# Side-chain changes in a minibinder against RegX3

The starting design was a helical minibinder of 67 residues, modelled with its second and third helices lying against the sensory transduction protein RegX3 from Actinomycetes. Nothing was measured in the laboratory: all structures and outcomes here were computed predictions.

Target sequence: MIKVLLVEDDVRLADALAGALEARGYVVDQVRTGQGALTAAPVDIVLLDLGLPDMDGVDLCRRLRERADGADTGIIMVTARGRQSERVRGLRSGADDYVVKPLAVDELCARMEAVLRRTRRRPEDPPLSVGPLSVDLATRTVTRGEAPVDLTRKEFDLLAALVREAGSVVSREHLLLRVWQTSWPGTLRTLEVHIGTLRSKLDVPGLIETVRGVGYRVAAVEADATTATSGGSGEPSVPVAPAQTARRP

Starting binder sequence: SLKQVRELLELRQQVEAFQAQKDAGEKLDEDKLVKLHEQIDHFEAHAEPELYDRTDEVFSMFNNVVQ

The two are predicted to dock like this:
């Protein structure tokens, strides 16, 4: 059963939302403060209201991501419409998605399922065929035919973000959040350089398509040559900004 | 190598200087911030593995400056 931590200080909203999620088969624990969230038992996903009484909700998101189980925990921020600037900060701090109140519970559940699918990807998933390339997300390796393609950490993360959404356009903003954990437009130049380098190293003409004014796309993928199985086909991506980076002394 | 350690420390110091400017309420020079980010990113691409954690820390510090 999927365990949910609901961090919300509005008792009426929290009770209503917990009841609706429980009716859909979730196990819901509630806390009303940021400190309560930091001391709670590990869960599969956190629904985090930014309007907490005891701490900045974005700082809470960062601290949850820094915990030992932080990379394995989904985090969705739940925000009021007038707090859009906190959305950017929260995604920079490692939130996997955000939703704006008021929201339909079915929409929230769909976003939760998308986040859980990404955070629970198994290590034994087969390599993906992307044109002449074999991309192994679990071992972080890329081969062209039998020849390895040497990618830096950021180059691989960029390719992985595109391959996970093969056939669909991945926006520049999404790529900045996934690879550089930022929404700062100053990083767009770095993204462009990395796309150019990735194209050169992969050496597959037309593999990575620029969608002008939006982002980038790679061709649809299929699982390893044992069958023509397409993993994750037709599922939209959501922005993911993992916060496991570099707050260590 | 010692050369890479020194380079990383210089990058960290530059990020800290921008953080201090931000904390003082000063307007940050965006062109210099873009250049600094490119330098950190270039360093990361060539860093030896023992420096990965420290390099990730510098990226996180930079992201705090620009947020």
């Amino acid at each position: 059963m999927i365990k949910v931590l609901l961090v919300e200080d509005d008792v009426r909203l929290a009770d209503a939302l917990a009841g609706a999620l429980e009716a859909r088969g979730y196990v819901v624990d509630q806390v009303r403060t940021g400190q309560g969230a930091l001391t709670a038992a590990p869960v599969d996903i956190v629904l985090l209201d930014l309007g907490l009484p005891d701490m900045d909700g974005v700082d809470l998101c960062r601290r949850l991501r820094e915990r030992a189980d932080g990379a394995d925990t989904g985090i969705i921020m739940v925000t009021a419409r007038g707090r859009q600037s906190e959305r950017v900060r929260g995604l920079r701090s490692g939130a996997d998605d955000y939703v704006v109140k008021p929201l339909a519970v079915d929409e929230l559940c769909a976003r939760m399922e998308a986040v859980l699918r990404r955070t629970r990807r198994r290590p034994e998933d087969p390599p993906l065929s992307v044109g002449p390339l074999s991309v192994d997300l679990a071992t972080r390796t890329v081969t062209r035919g039998e020849a390895p393609v040497d990618l830096t950490r950021k180059e691989f993360d960029l390719l992985a973000a595109l391959v996970r959404e093969a056939g669909s356009v991945v926006s520049r903003e999404h790529l900045l959040l996934r690879v550089w954990q930022t929404s700062w437009p100053g990083t767009l130049r770095t993204l462009e350089v990395h796309i150019g380098t990735l194209r050169s190293k992969l050496d597959v003409p037309g593999l990575i398509e620029t969608v002008r004014g939006v982002g980038y796309r790679v061709a649809a993928v299929e699982a390893d040559a044992t069958t023509a199985t397409s993993g994750g086909s037709g599922e939209p991506s959501v922005p993911v900004a993992p916060a496991q980076t570099a707050r260590r002394p | 190598s010692l050369k890479q350690v020194r380079e990383l420390l210089e990058l960290r110091q530059q990020v800290e200087a921008f953080q201090a400017q931000k904390d003082a309420g000063e307007k940050l020079d965006e062109d210099k911030l873009v250049k600094l980010h490119e330098q950190i990113d270039h360093f990361e691409a060539h860093a030896e593995p023992e420096l990965y954690d420290r390099t990730d820390e510098v990226f996180s510090m930079f992201n705090n400056v620009v947020q």

Binder residues L33, V34, F62 and V66 gathered around W184, on a target loop. The binder's H37 and D41 met a helical surface that included target W180 and T190, while its E44 and D56 formed salt bridges with target R153. Each round mutated the best design so far, and only improvements were carried forward.

## Round 1: D53->F

The mutation D53->F was strongly disfavored by the calculation. This aspartate on binder helix 3 had made no consistent contact with the target, yet with phenylalanine the binder could not be placed reliably. The contacts did not explain the loss, and the starting design was retained.

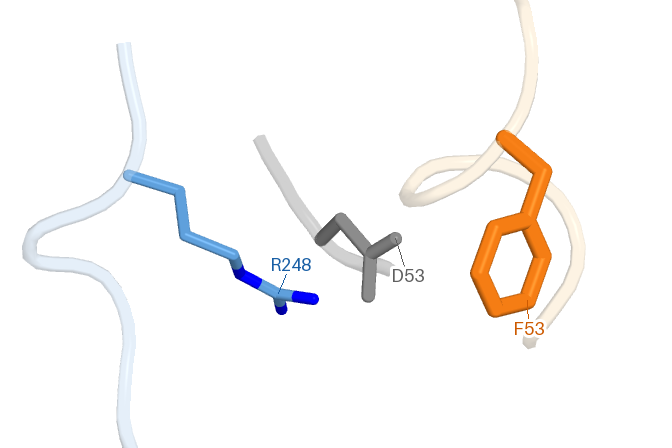
D53->F is overlaid on the earlier pose with target R248, showing the old side chain in gray, the new one in orange and the target residue in blue. Throughout, dashed lines are the polar contacts of just the one model drawn; the description keeps to bonds found in a majority of the models.

## Round 2: H37->F/Y52->E

With H37->F/Y52->E, predicted binding was greatly improved. On binder helix 2, H37 had rested against target W180, T187 and T190 and hydrogen bonded to T190. Phenylalanine kept those neighbors without the bond. On helix 3, E52 lay against target R153 as the tyrosine had, but added a salt bridge, and the binder shifted.

A nonpolar ring plausibly suited the tryptophan and threonine methyl groups, and a carboxylate the arginine, but their contributions could not be separated. This double mutant became the best design so far.

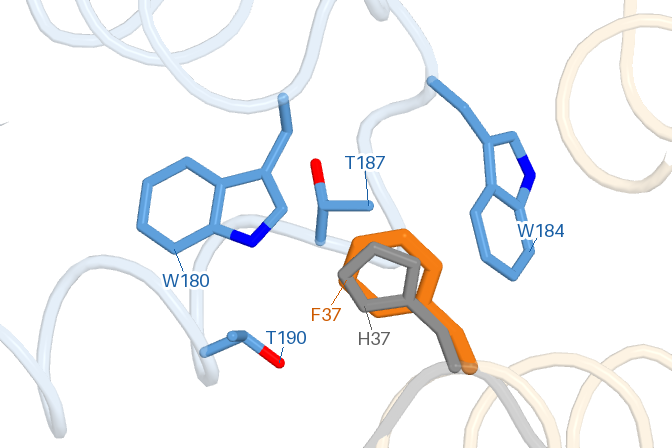
H37->F is shown with target W180, W184, T187 and T190.

## Round 3: E44->I

E44->I left predicted binding essentially unchanged. This helix 2 position exchanged a salt bridge with target R153 for packing against target K154, and binder E52 stopped packing against R153. Contact with the lysine's hydrocarbon stem may have offset the lost charge pair. Glutamate was retained.

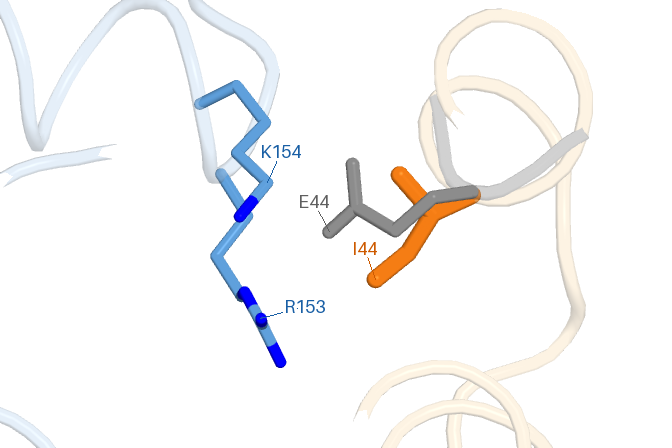
E44->I is shown with target R153 and K154, with the old binder overlaid on the new pose.

## Round 4: A45->K/V66->L

The pair A45->K/V66->L reduced predicted binding. The small A45 on helix 2 had sat against target T152, whereas lysine only grazed target T152, E155 and T197. On helix 3, leucine preserved the valine's contact with target W184.

The binder moved, and its E44 gained packing and a salt bridge with target K154, so a new charge pair did not guarantee a better result. Either larger side chain may have disturbed the fit, and neither was kept.

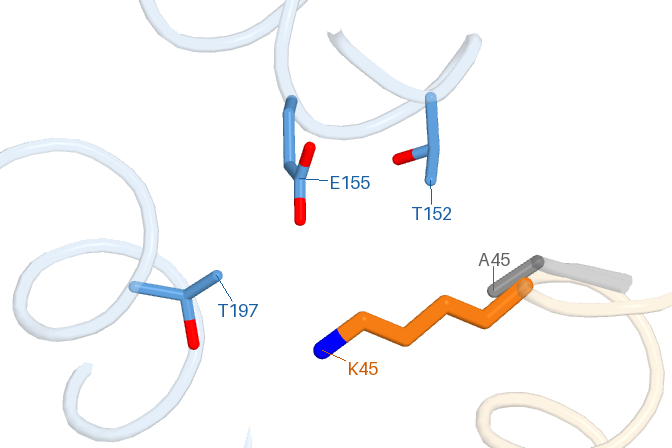
A45->K is shown with target T152, E155 and T197.

## Round 5: E44->D

The calculation favored E44->D. Glutamate had paired with target R153, while aspartate, shorter by a methylene group, formed salt bridges with both R153 and K154. As the binder resettled, its E30 gained a hydrogen bond to target W184, its F37 reached the same tryptophan, and its E57 met target L91.

Since isoleucine had done about as well as glutamate here, charge alone was an unlikely explanation. The shorter acid probably allowed a better seating of the whole interface. D44 joined F37 and E52 in the best design so far.

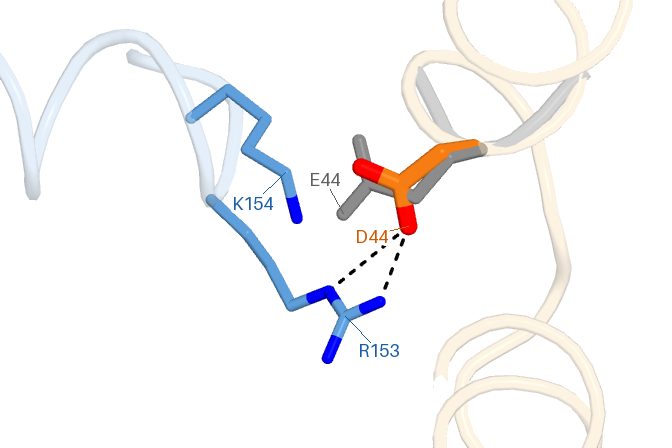
E44->D is shown with target R153 and K154, with the old binder superimposed on the new pose.

## Round 6: V34->K/Q67->N

Predicted binding was reduced by V34->K/Q67->N. On helix 2, lysine kept the valine's contacts with target W184 and G186. The binder's terminal Q67 had hydrogen bonded to the backbone of target V100 and touched L103, but the shorter asparagine lay against target Q84 instead.

The pose changed, and although binder D56 gained a salt bridge with target R92, the contacts recently acquired by binder E30, F37 and E57 disappeared. Lost reach at the terminus may have contributed, though the lysine could not be excluded. Both mutations were dropped.

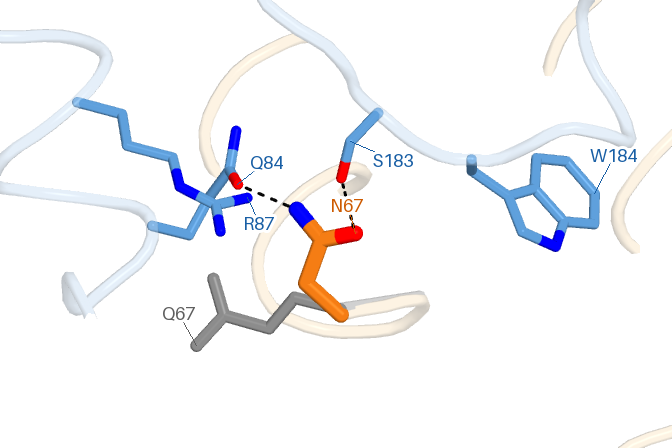
Q67->N is shown with target Q84, R87, S183 and W184, with the old binder overlaid on the new pose.

## Round 7: L33->V

The calculation was indifferent to L33->V. The smaller side chain on helix 2 still reached target W184. Binder E30 lost its hydrogen bond to that ring, F37 lost its packing there, and V34 left target G186. Those contacts appeared dispensable in this setting, but with no gain, leucine stayed.

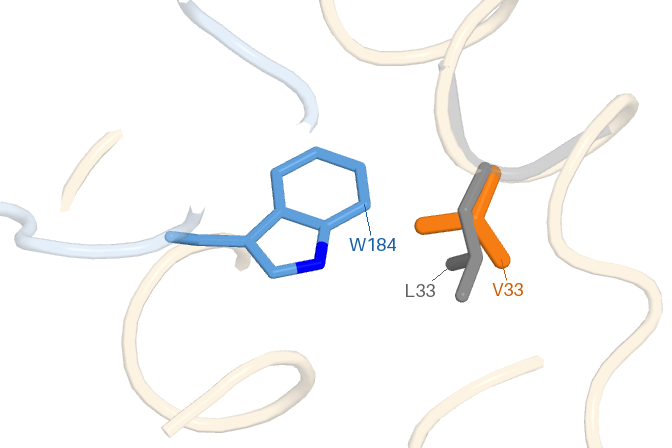
L33->V is shown with target W184.

## Round 8: F37->H/D56->Q

F37->H/D56->Q sharply reduced predicted binding. Histidine kept contact with target T187 and T190 but lost the phenylalanine's packing against W180 and W184. On helix 3, D56 had formed salt bridges with target R118 and R153, whereas neutral glutamine merely brushed K154 and Q181. Binder F59 also parted from target W180, and the E30 hydrogen bond and E57 packing were lost.

Aromatic packing and charge pairing were removed together, so the blame could not be assigned to either. F37 and D56 remained.

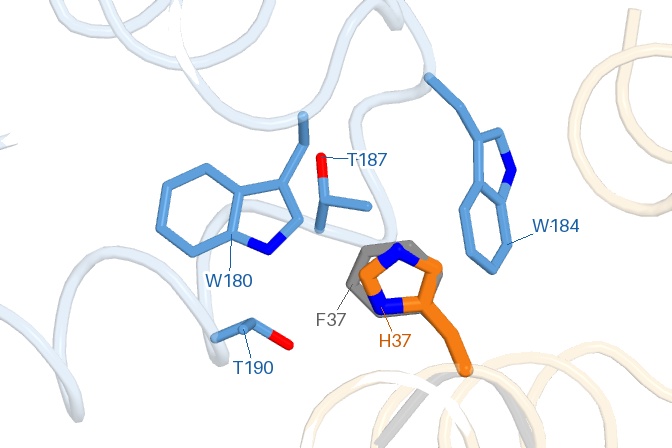
F37->H is shown with target W180, W184, T187 and T190, with the old binder superimposed on the new pose.

## Round 9: D44->K/E52->Y

The calculation strongly disfavored D44->K/E52->Y. Binder D44 had paired with target R153 and K154, and E52 had rested against R153. The variant had no dependable pose from which to read new contacts. Removing two acids and adding a lysine beside this basic patch plausibly turned attraction into repulsion, although neither mutation was tested alone. The variant was discarded.

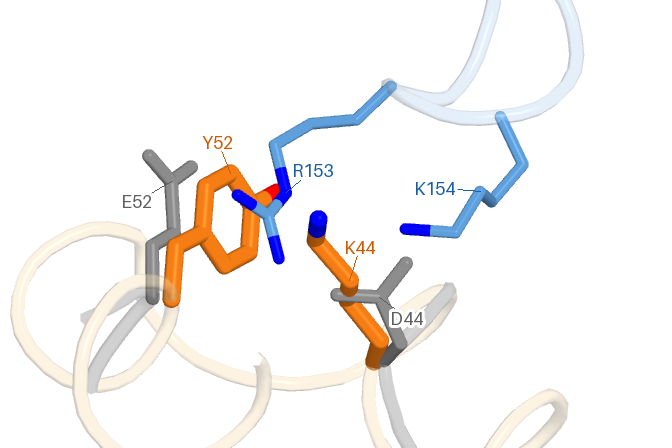
D44->K/E52->Y is overlaid on the earlier pose with target R153 and K154.

## Round 10: D56->K/N64->M

With D56->K/N64->M, both on helix 3, predicted binding was reduced. Lysine gave up the aspartate's salt bridges with target R118 and R153 and found no lasting partner. Binder N64 had hydrogen bonded to target R111 and the Y98 backbone while touching V100. Methionine, lacking the amide, lay against target Q84.

In the shifted complex, binder E52 regained a salt bridge with target R153, but hydrogen bonds from binder E30 to target W184 and from binder S60 to target D97 and R111 were lost. The polar losses probably outweighed that gain, and neither mutation was carried forward.

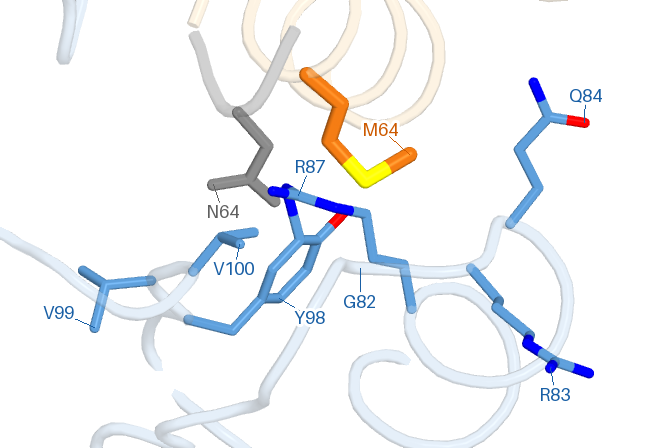
N64->M is shown with target Q84, R87, Y98, V100 and their neighbors.

## Round 11: L33->M

After L33->M, predicted binding was about the same. Methionine lay against target W184 as leucine had, although the ring lost its hydrogen bond with binder E30 and its contact with binder F37. Together with the valine result, this suggested that position 33 accepted nonpolar side chains of several shapes. Leucine was again retained.

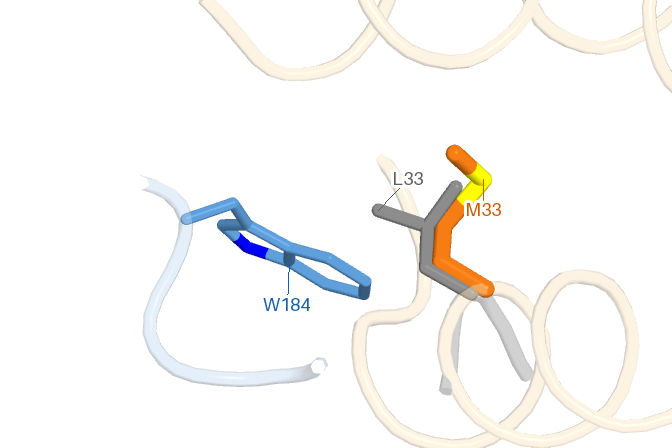
L33->M is shown with target W184.

## Round 12: D41->F/E57->P

D41->F/E57->P was heavily disfavored by the calculation. On helix 2, D41 had hydrogen bonded to target W180 and H194 and touched T190, while E57 on helix 3 had met target L91. No reliable placement emerged for the variant. Phenylalanine cannot make those hydrogen bonds, and proline tends to break helices, so either could have been responsible. Both were rejected.

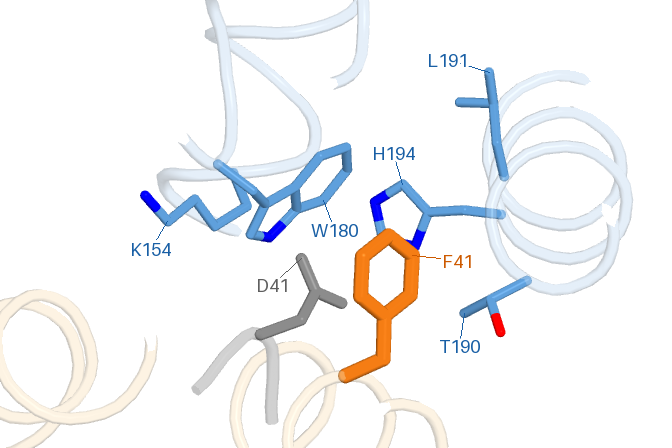
D41->F is shown with target K154, W180, T190, L191 and H194.

## Round 13: N64->D

N64->D made no appreciable difference to predicted binding. Aspartate stayed against target V100 but replaced the amide's hydrogen bonds to target R111 and the Y98 backbone with salt bridges to R87 and R111. One set of polar contacts seemed to compensate for the other, and asparagine was kept.

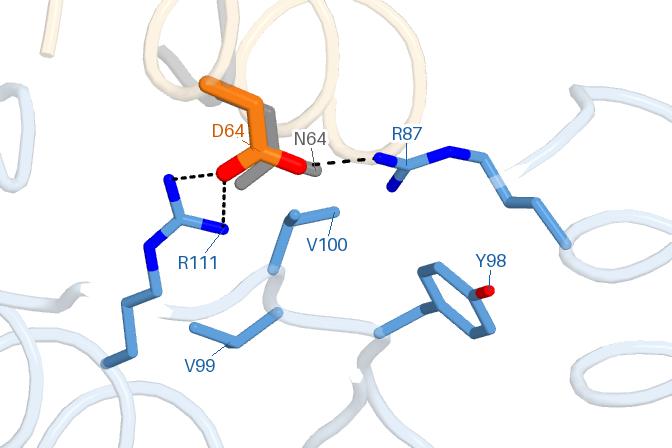
N64->D is shown with target R87, Y98, V99, V100 and R111.

## Round 14: N63->D

With N63->D, predicted binding was effectively unchanged. The helix 3 asparagine had hydrogen bonded to the backbone of target W180 and Q181. Aspartate instead lay against Q181 and T182, hydrogen bonding to the latter.

As the binder shifted, its F37 reached target T182 and its D44 and D56 made new contacts with target K154, while the E30, F37 and E57 contacts from round 5 were lost. The exchanges apparently balanced, and the mutation was not adopted.

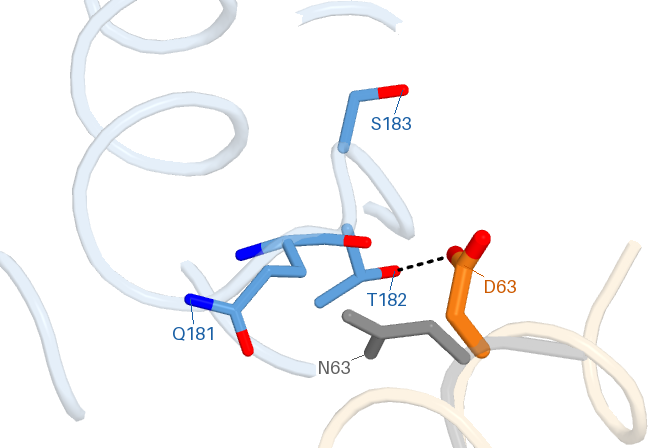
N63->D is shown with target Q181, T182 and S183, with the old binder overlaid on the new pose.

## Round 15: D41->H

D41->H greatly reduced predicted binding. Histidine lost the aspartate's contacts with target H194 and T190. It lay against target K154 and W180, hydrogen bonding to the lysine and to the tryptophan's backbone. The binder moved, losing the E30 hydrogen bond and F37 packing at target W184, along with V34's contact with target G186.

This single mutation isolated the importance of position 41. A compact hydrogen bond acceptor probably fitted between target W180 and H194 in a way that a ring could not, consistent with round 12. D41 stayed.

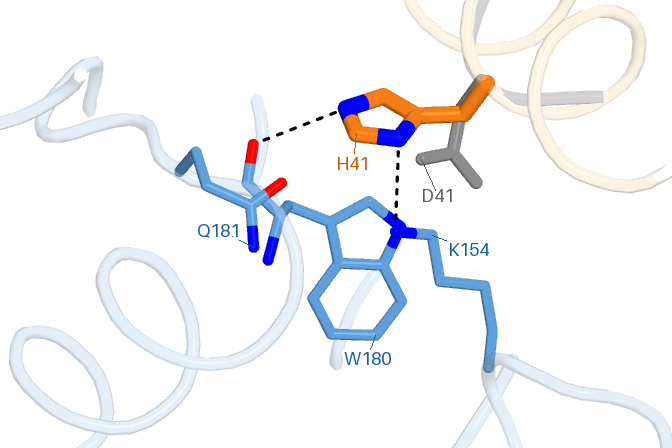
D41->H is shown with target K154, W180 and Q181, with the old binder superimposed on the new pose.

## The final design: H37->F/E44->D/Y52->E

The best design overall came from round 5. It had a confidently modelled interface and much better predicted binding than the start.

Final binder sequence: SLKQVRELLELRQQVEAFQAQKDAGEKLDEDKLVKLFEQIDHFDAHAEPELEDRTDEVFSMFNNVVQ

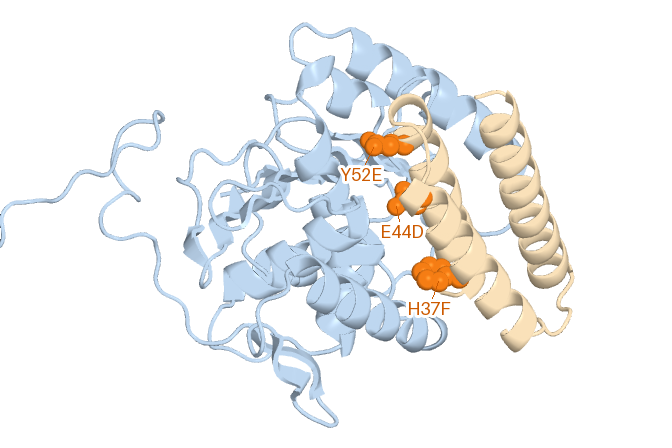
The whole final complex is shown with the target in pale blue, the binder in pale orange and the side chains that differ from the start as orange spheres.

## What the predictions favored against RegX3

On binder helix 2, the predictions favored aspartate at 41, bonded to target W180 and H194, and aspartate at 44, paired with target R153 and K154. Single mutations supported both choices. They also favored designs with phenylalanine at 37 against the target's tryptophans and acids at 52 and 56 near target R153, although that evidence came only from paired mutations.

Nonpolar binder residues at 33, 34, 62 and 66 surrounded target W184, with leucine, valine and methionine about equal at 33. Binder positions 63 and 64 made polar contacts and accepted either asparagine or aspartate.

The clearest changes to avoid were histidine at binder position 41 and phenylalanine at 53, even though D53 had no steady partner on the target. Paired mutations also counseled against positive charge facing the target's basic patch, proline within helix 3, lysine at 34 or 45, and a shorter side chain at 67.